# A helical minibinder for a DUF306 domain

The surface this binder covers runs from a patch of strands, across neighboring loops, to a helical face, mixing nonpolar side chains with charged ones and exposed backbone. It belongs to a DUF306 domain-containing protein from Sphingomonadaceae, and the 64-residue minibinder meets it with two helices. All structures and binding effects here come from prediction, and none from laboratory measurement.

Target sequence: MGSQWHFAAIDGRAPEDASAQVTFEGEHLLVQVGCNQLKGPWRMEAERLIAGPFDQTEAVCPSASWEQGNAVSALLAATPRVTVEGKRMILQSSGHTAELTRAVD

Starting binder: SLEGLLKFKGAVYEAMMKYYRDKMKKAFAAGDVEAFEKASQKVHSYRVLYQKNSQALKDYLAAQ

Each step changes several binder residues in the parent, meaning the best design so far.

## Step 1: S40E and H44N

On the binder's second helix, Ser40 touches the target's Ala77 and hydrogen-bonds to its backbone. His44 lies against the target's Asn70, Ser73 and Ala74, bonding to Ser73. Is this variant likely to gain or lose affinity?

It is predicted to lose a great deal, and no reliable pose emerges. Glutamate may be too large for the spot beside Ala77, and asparagine may cover less surface than histidine. The parent stays.

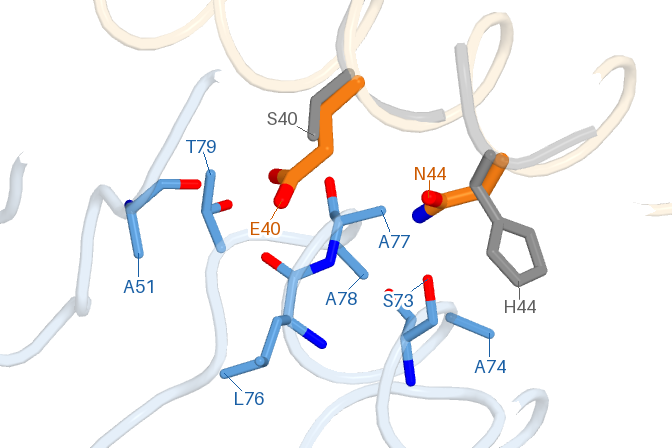
H44N and S40E overlaid on the parent's pose near target Ser73, Ala74 and Ala77, with old side chains gray, new ones orange and target residues blue. Throughout, dashed lines are the polar contacts of just the one model drawn; the discussion ignores those that don't recur across predictions.

## Step 2: F36E, E37L and Q51K

The binder's Phe36 rests on target Ile50, Ala51, Gly52 and Thr79. Its neighbor Glu37 forms a salt bridge with target Arg48 and a hydrogen bond with Thr79, while binder Gln51 bonds to target Trp66. Would you agree that this variant binds better?

The prediction disagrees: it binds far worse, with no dependable placement. A charge now faces a largely nonpolar patch and leucine cannot pair with arginine, so either mismatch could be responsible.

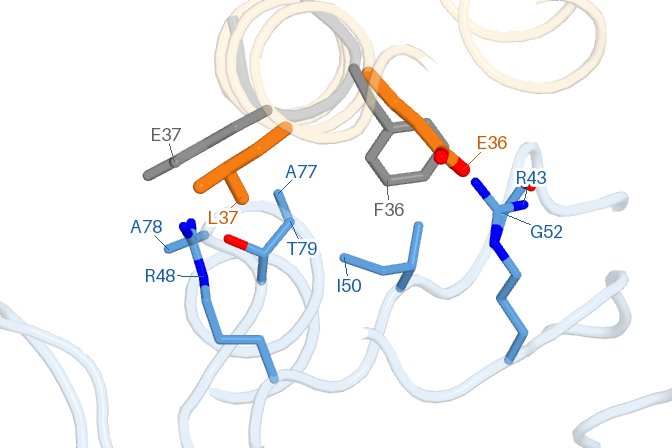
F36E and E37L overlaid on the parent's pose near target Arg48, Ile50 and Thr79.

## Step 3: R21K and R47E

Arg21, on the binder's first helix, touches target Pro53, bonds to the Phe54 backbone and pairs with Asp55. Binder Arg47, on the second, bonds to target Gln56. What happens to binding?

It likely falls sharply, and the pose becomes uncertain. Lysine keeps its charge, so the reversal at position 47, near the target's acidic Glu58, is the stronger suspect.

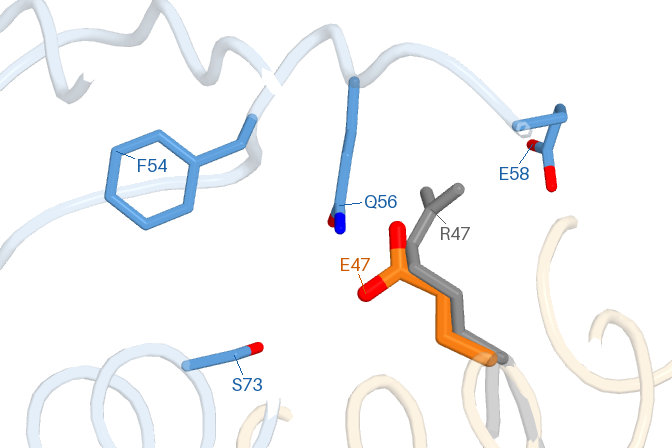
R47E overlaid on the parent's pose near target Phe54, Gln56 and Glu58.

## Step 4: F28Y and V48N

The binder's Phe28, on the first helix, nestles against target Pro41, Trp42, Arg43 and Ile50, with a backbone hydrogen bond to Arg43. Binder Val48 only grazes target Trp66 and Asn70. Should affinity rise or fall?

A steep fall is predicted, without a trustworthy pose. Tyrosine's hydroxyl may not fit the ring's site, though asparagine, which suits helices poorly, could also contribute.

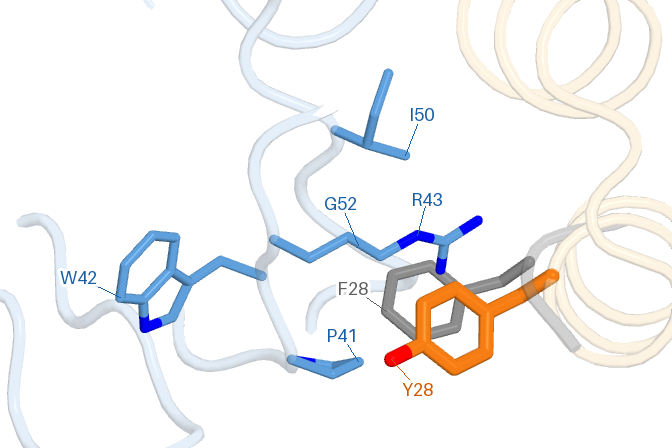
F28Y overlaid on the parent's pose near target Pro41, Trp42, Arg43 and Ile50.

## Step 5: M24Q, S40A and Q41N

Binder Met24 covers the target's Gly52 and Pro53. Binder Ser40 and Gln41 both touch target Ala77, the serine through a hydrogen bond as well. Is it fair to call this variant a better binder?

Yes, it is predicted to bind better, and it becomes the parent. Gln24 keeps only Pro53, while Ala40 and Asn41 stay against Ala77 without the hydrogen bond. Alanine favors helices and may suit this small nonpolar contact, but no single change can claim the gain.

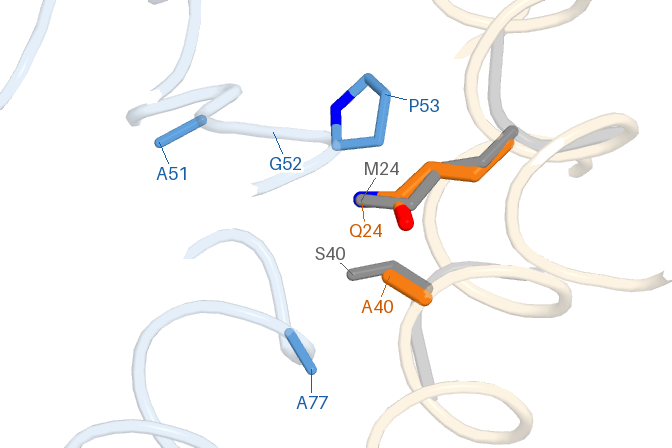
M24Q and S40A beside target Gly52, Pro53 and Ala77.

## Step 6: K25N, F28I and Y50P

Binder Lys25 leans on target Pro53, Phe28 occupies its site by target Arg43 and Ile50, and binder Tyr50 brushes target Glu58. How does binding respond?

It likely drops a long way, and the binder finds no convincing position. Isoleucine lacks the flat ring, and proline probably disrupts the second helix.

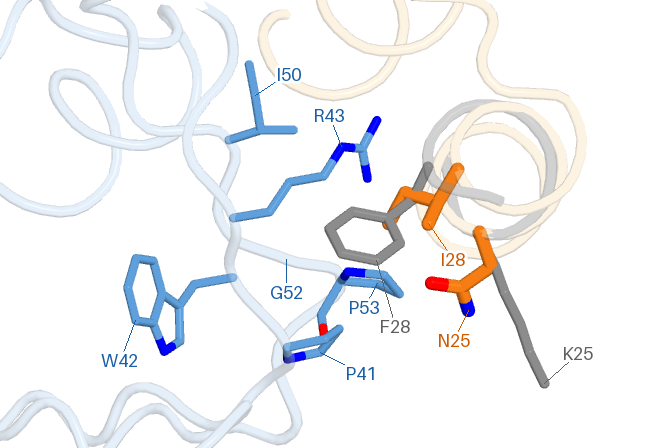
F28I and K25N overlaid on the parent's pose near target Arg43, Ile50 and Pro53.

## Step 7: Q24N and F28Y

Binder Gln24 touches target Pro53, and Phe28 sits against the target's strands, from Pro41 to Ile50. Is a gain or a loss of affinity more likely?

A large loss is predicted. Asn24 still reaches Pro53. Tyr28 also touches Pro53 and bonds to the Trp42 backbone, but the backbone bond to Arg43 disappears. Farther off, binder Gln51 loses its bonds to target Glu58 and Trp66, which suggests that the whole binder shifts.

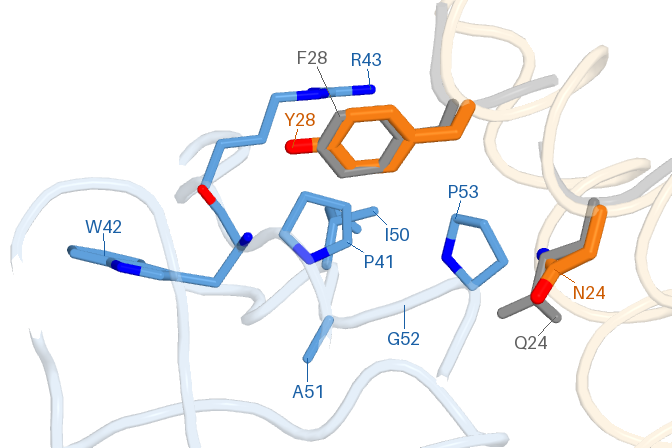
F28Y and Q24N beside target Trp42, Arg43, Ile50 and Pro53.

## Step 8: K25E and F28H

Binder Lys25 contacts target Pro53, one helical turn from where Phe28 meets target Pro41 and Ile50. Would you back this variant to beat the parent?

The model rates its binding far worse and gives no firm pose. Histidine keeps a ring, but a smaller and more polar one that may fill this site poorly. The charge reversal could add to the cost.

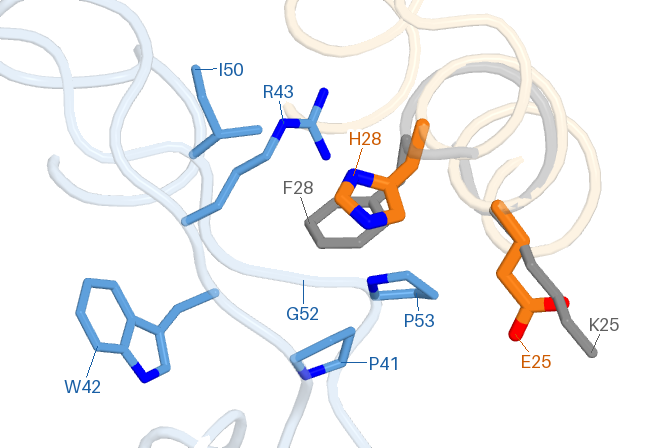
F28H and K25E overlaid on the parent's pose near target Pro41, Ile50 and Pro53.

## Step 9: F28D, V33Q and V48K

Binder Phe28 and Val33 both contact target Ile50, with Val33 also touching Glu45. Binder Val48 lies at the edge of target Trp66. Where does binding go?

It is expected to go far down, with no settled pose. Making two of Ile50's nonpolar partners polar probably dismantles the hydrophobic cluster there.

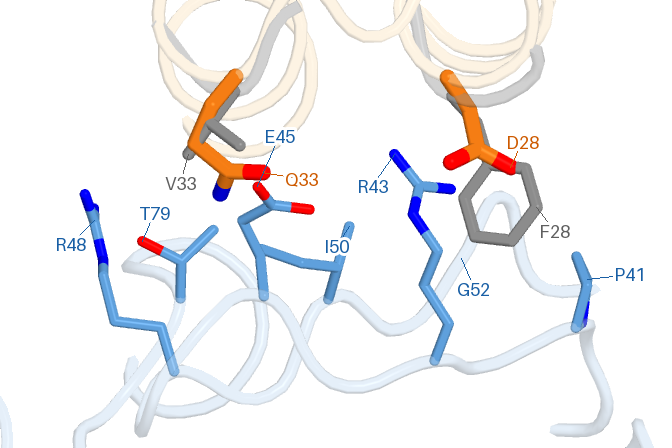
F28D and V33Q overlaid on the parent's pose near target Arg43, Glu45 and Ile50.

## Step 10: R21L and K52A

Binder Arg21 holds the target's loop at Pro53, Phe54 and Asp55, through packing, a hydrogen bond and a salt bridge. Binder Lys52 rests on target Trp66. Does this variant stand to gain or lose affinity?

It is predicted to gain, and both changes carry forward. Leu21 and Ala52 make only faint contact, but binder Arg47 now bonds to the Phe54 backbone and Gln51 settles against target Glu58. Removing one arginine may let the other take its place, so the lost salt bridge seems dispensable.

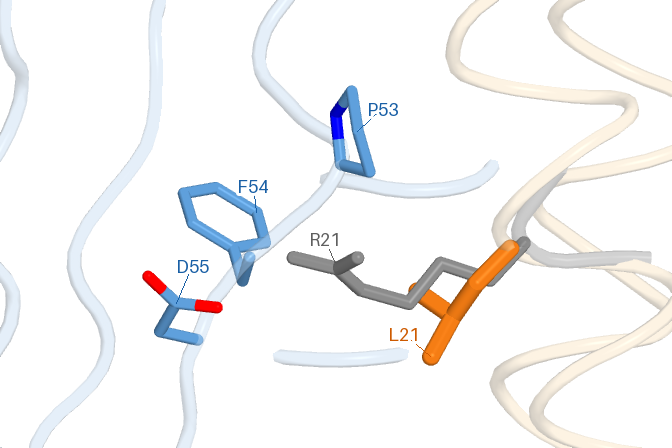
R21L beside target Pro53, Phe54 and Asp55.

## Step 11: V33R and A52F

Binder Val33 touches target Glu45 and Ile50, and binder Ala52 just reaches target Trp66. Do you agree that the larger side chains improve binding?

The prediction says otherwise: binding is worse. Phe52 meets Trp66, and Arg33 bonds to target Thr79 but approaches the like-charged Arg48. Binder Arg47 loses its hold on target Phe54 and Glu58. Repulsion and these losses plausibly outweigh the added contacts.

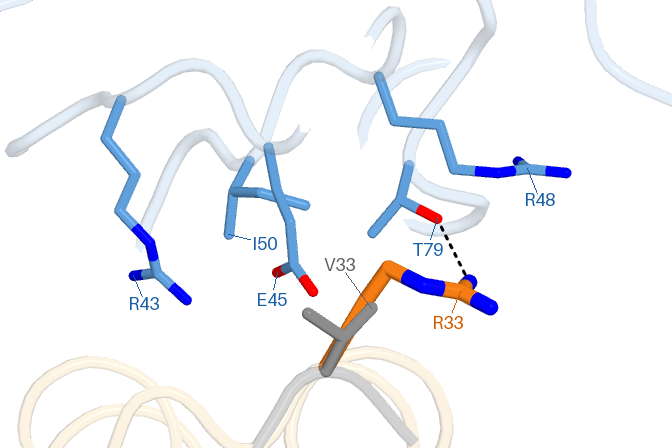
V33R among target Glu45, Arg48, Ile50 and Thr79.

## Step 12: E37S, N41Y and V48D

Binder Glu37 pairs with target Arg48 and bonds to Thr79. In this parent, binder Asn41 skims target Ala77 and Ala78, and Val48 rests on target Trp66. What becomes of binding?

It likely weakens greatly, and no pose is reliable. Serine cannot supply the salt bridge, and aspartate is probably a poor partner for the tryptophan ring.

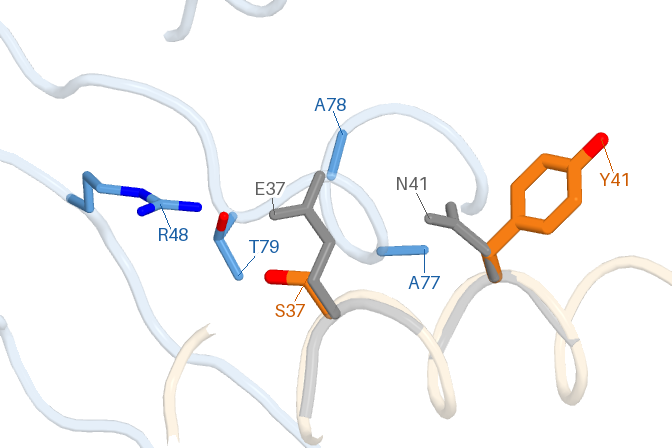
E37S and N41Y overlaid on the parent's pose near target Arg48, Ala77 and Thr79.

## Step 13: M17Q, V48L and Q55E

Binder Met17 grazes target Glu58, Val48 contacts target Trp66, and binder Gln55 touches target Val60. Is affinity likely to grow or shrink?

It is predicted to shrink. Gln17 and Glu55 make no lasting contact, and Leu48 moves to target Asn70. Binder Arg47 loses its bond to target Phe54, and Gln51 trades Glu58 for Asn70 and closer contact with Trp66. The second helix may be slipping away from the loop.

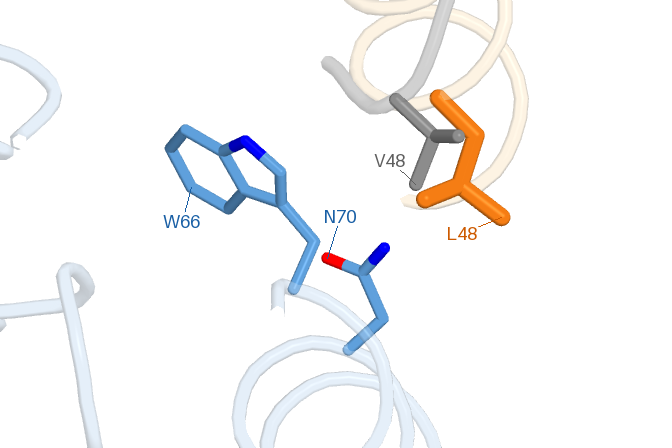
V48L beside target Trp66 and Asn70.

## Step 14: E37Q, R47A and Q51L

Binder Glu37 pairs with target Arg48. Binder Arg47 bonds to target Phe54 and Gln56 and pairs with Glu58, while Gln51 bonds to Glu58 and Trp66. Could this be a better binder?

By prediction it is a far worse one, with no credible pose. Removing two salt bridges and several hydrogen bonds probably leaves too little to position the helix.

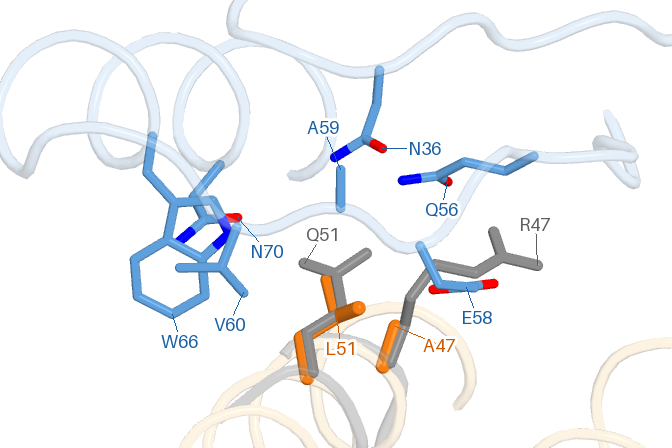
Q51L and R47A overlaid on the parent's pose near target Gln56, Glu58 and Trp66.

## Step 15: H44K, V48T and A52F

Binder His44 spans target Asn70, Ser73 and Ala74, bonding to Ser73. Binder Val48 and, more lightly, Ala52 touch target Trp66. What does binding do?

It likely declines steeply. Thr48 and Phe52 both contact Trp66, but Lys44 loses Asn70 and the Ser73 bond, and binder Glu37 loses its bond to target Thr79. Histidine's ring may fit this helical face in a way that neither lysine nor asparagine can copy.

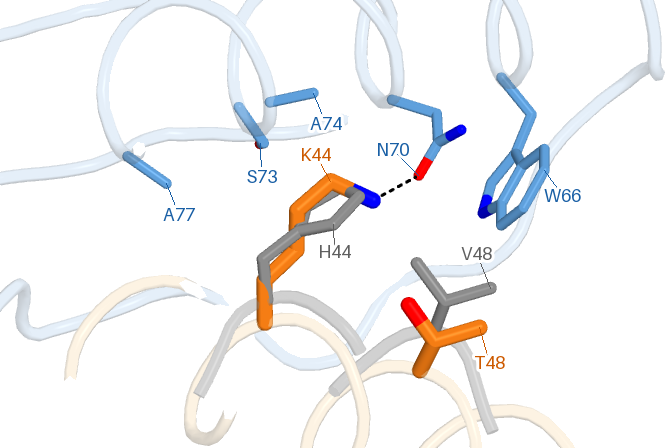
H44K and V48T beside target Trp66, Asn70, Ser73 and Ala74.

## Step 16: L2M, K42E and Q55K

Binder Leu2 and Lys42 have no regular contact with the target, and binder Gln55 touches its Val60. Would you expect affinity to be gained or lost?

A gain is predicted, making this the new parent. Met2 and Glu42 stay clear of the target, and Lys55 keeps the Val60 contact. The contacts do not explain the improvement.

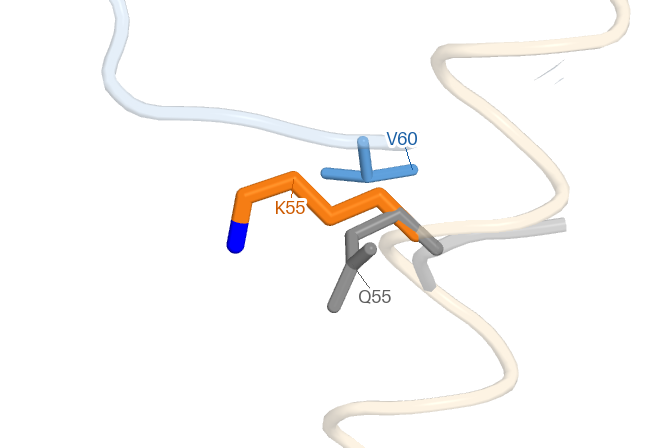
Q55K beside target Val60.

## Step 17: F28D, N41Q and Q51I

Binder Phe28 lies against target Pro41, Trp42, Arg43 and Ile50. Binder Asn41 skims target Ala77, and Gln51 bonds to target Glu58 and Trp66. Would you accept that this variant binds better?

It is modelled as binding far worse. Asp28 forms a salt bridge with Arg43 but loses the ring's packing, and binder Val33 leaves the target too. Gln41 touches Ala77, while Ile51 meets Trp66 without hydrogen bonds. One new ion pair apparently cannot repay these losses.

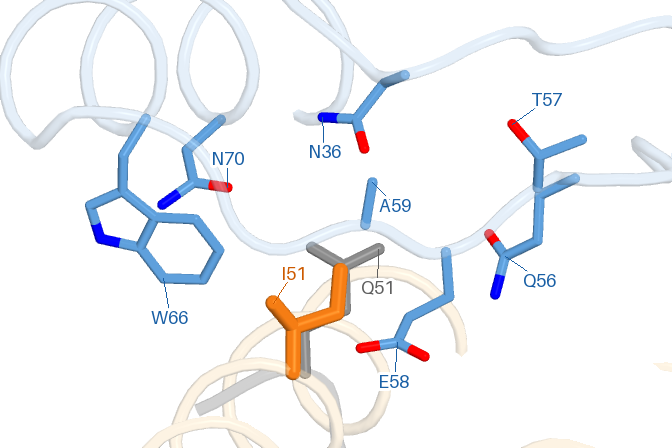
Q51I near target Gln56, Glu58 and Trp66.

## Step 18: L21I and E37W

Binder Leu21 touches target Pro53, and Glu37 engages target Arg48, Ala78 and Thr79. Which way does binding move?

It likely moves sharply down. Ile21 keeps Pro53, but Trp37 only rests on Thr79, with neither salt bridge nor hydrogen bond. Because the change at 21 is mild, the missing acid is the likelier cause.

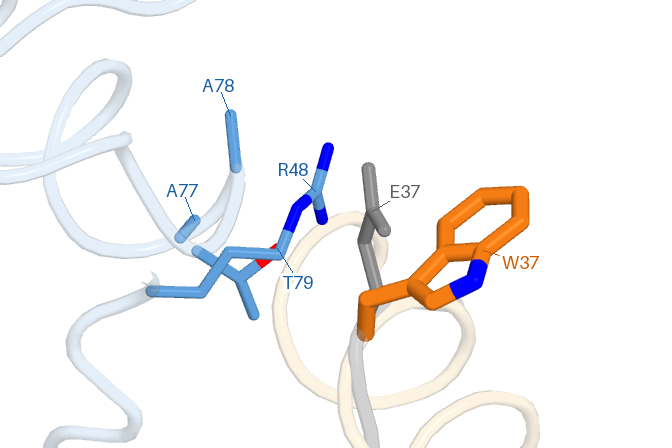
E37W beside target Arg48, Ala78 and Thr79.

## Step 19: Q24H, K25E and E37V

Binder Gln24 and Lys25 flank target Pro53, and Glu37 bridges to target Arg48. Is affinity likely to be higher or lower?

It is predicted to be much lower, and the pose is unresolved. Valine cannot pair with Arg48, which fits every other replacement of Glu37, although the changes by Pro53 may also matter.

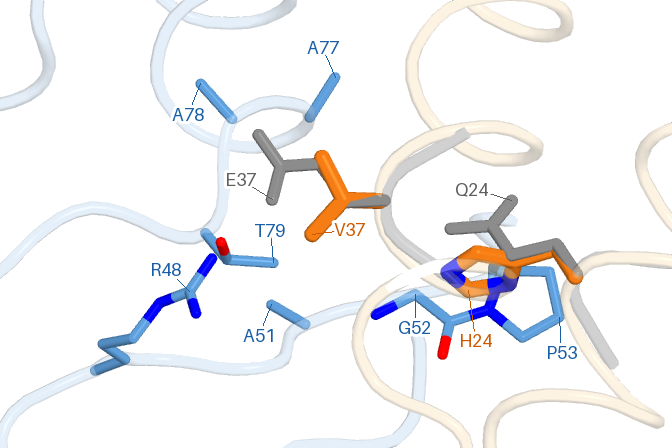
E37V and Q24H overlaid on the parent's pose near target Arg48, Pro53 and Thr79.

## What this target wants

The best design comes from step 16 and carries L2M, R21L, M24Q, S40A, Q41N, K42E, K52A and Q55K. It is predicted to bind far better than the starting design, with a confidently modelled interface.

Final binder: SMEGLLKFKGAVYEAMMKYYLDKQKKAFAAGDVEAFEKAANEVHSYRVLYQANSKALKDYLAAQ

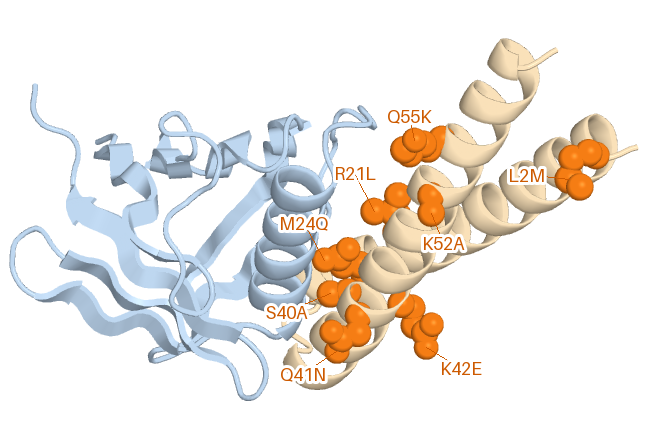
The final complex, with the target pale blue, the binder pale orange and side chains that differ from the start as orange spheres.

Every step combines changes, so each preference is an inference. The most consistent are for phenylalanine at binder position 28, against target Pro41, Trp42, Arg43 and Ile50, and glutamate at 37, facing target Arg48 and Thr79. Every variant replacing either is predicted to bind far worse. Binder Val33 and Phe36 complete the nonpolar cluster around Ile50.

Along the second helix, the predictions favor a small residue at 40 against target Ala77, histidine at 44 by Ser73, and valine at 48 on Trp66. They also favor binder Arg47 and Gln51, which tie into target Phe54, Gln56, Glu58 and Trp66. Binder positions 21, 24 and 52 accept smaller or simpler contacts, and need neither the original salt bridge nor extra bulk.

The predictions argue against charges in the cluster around target Ile50, a positive residue beside its Arg48, an acid at binder position 47, proline within the helix, and any added contact that costs the existing hydrogen bonds.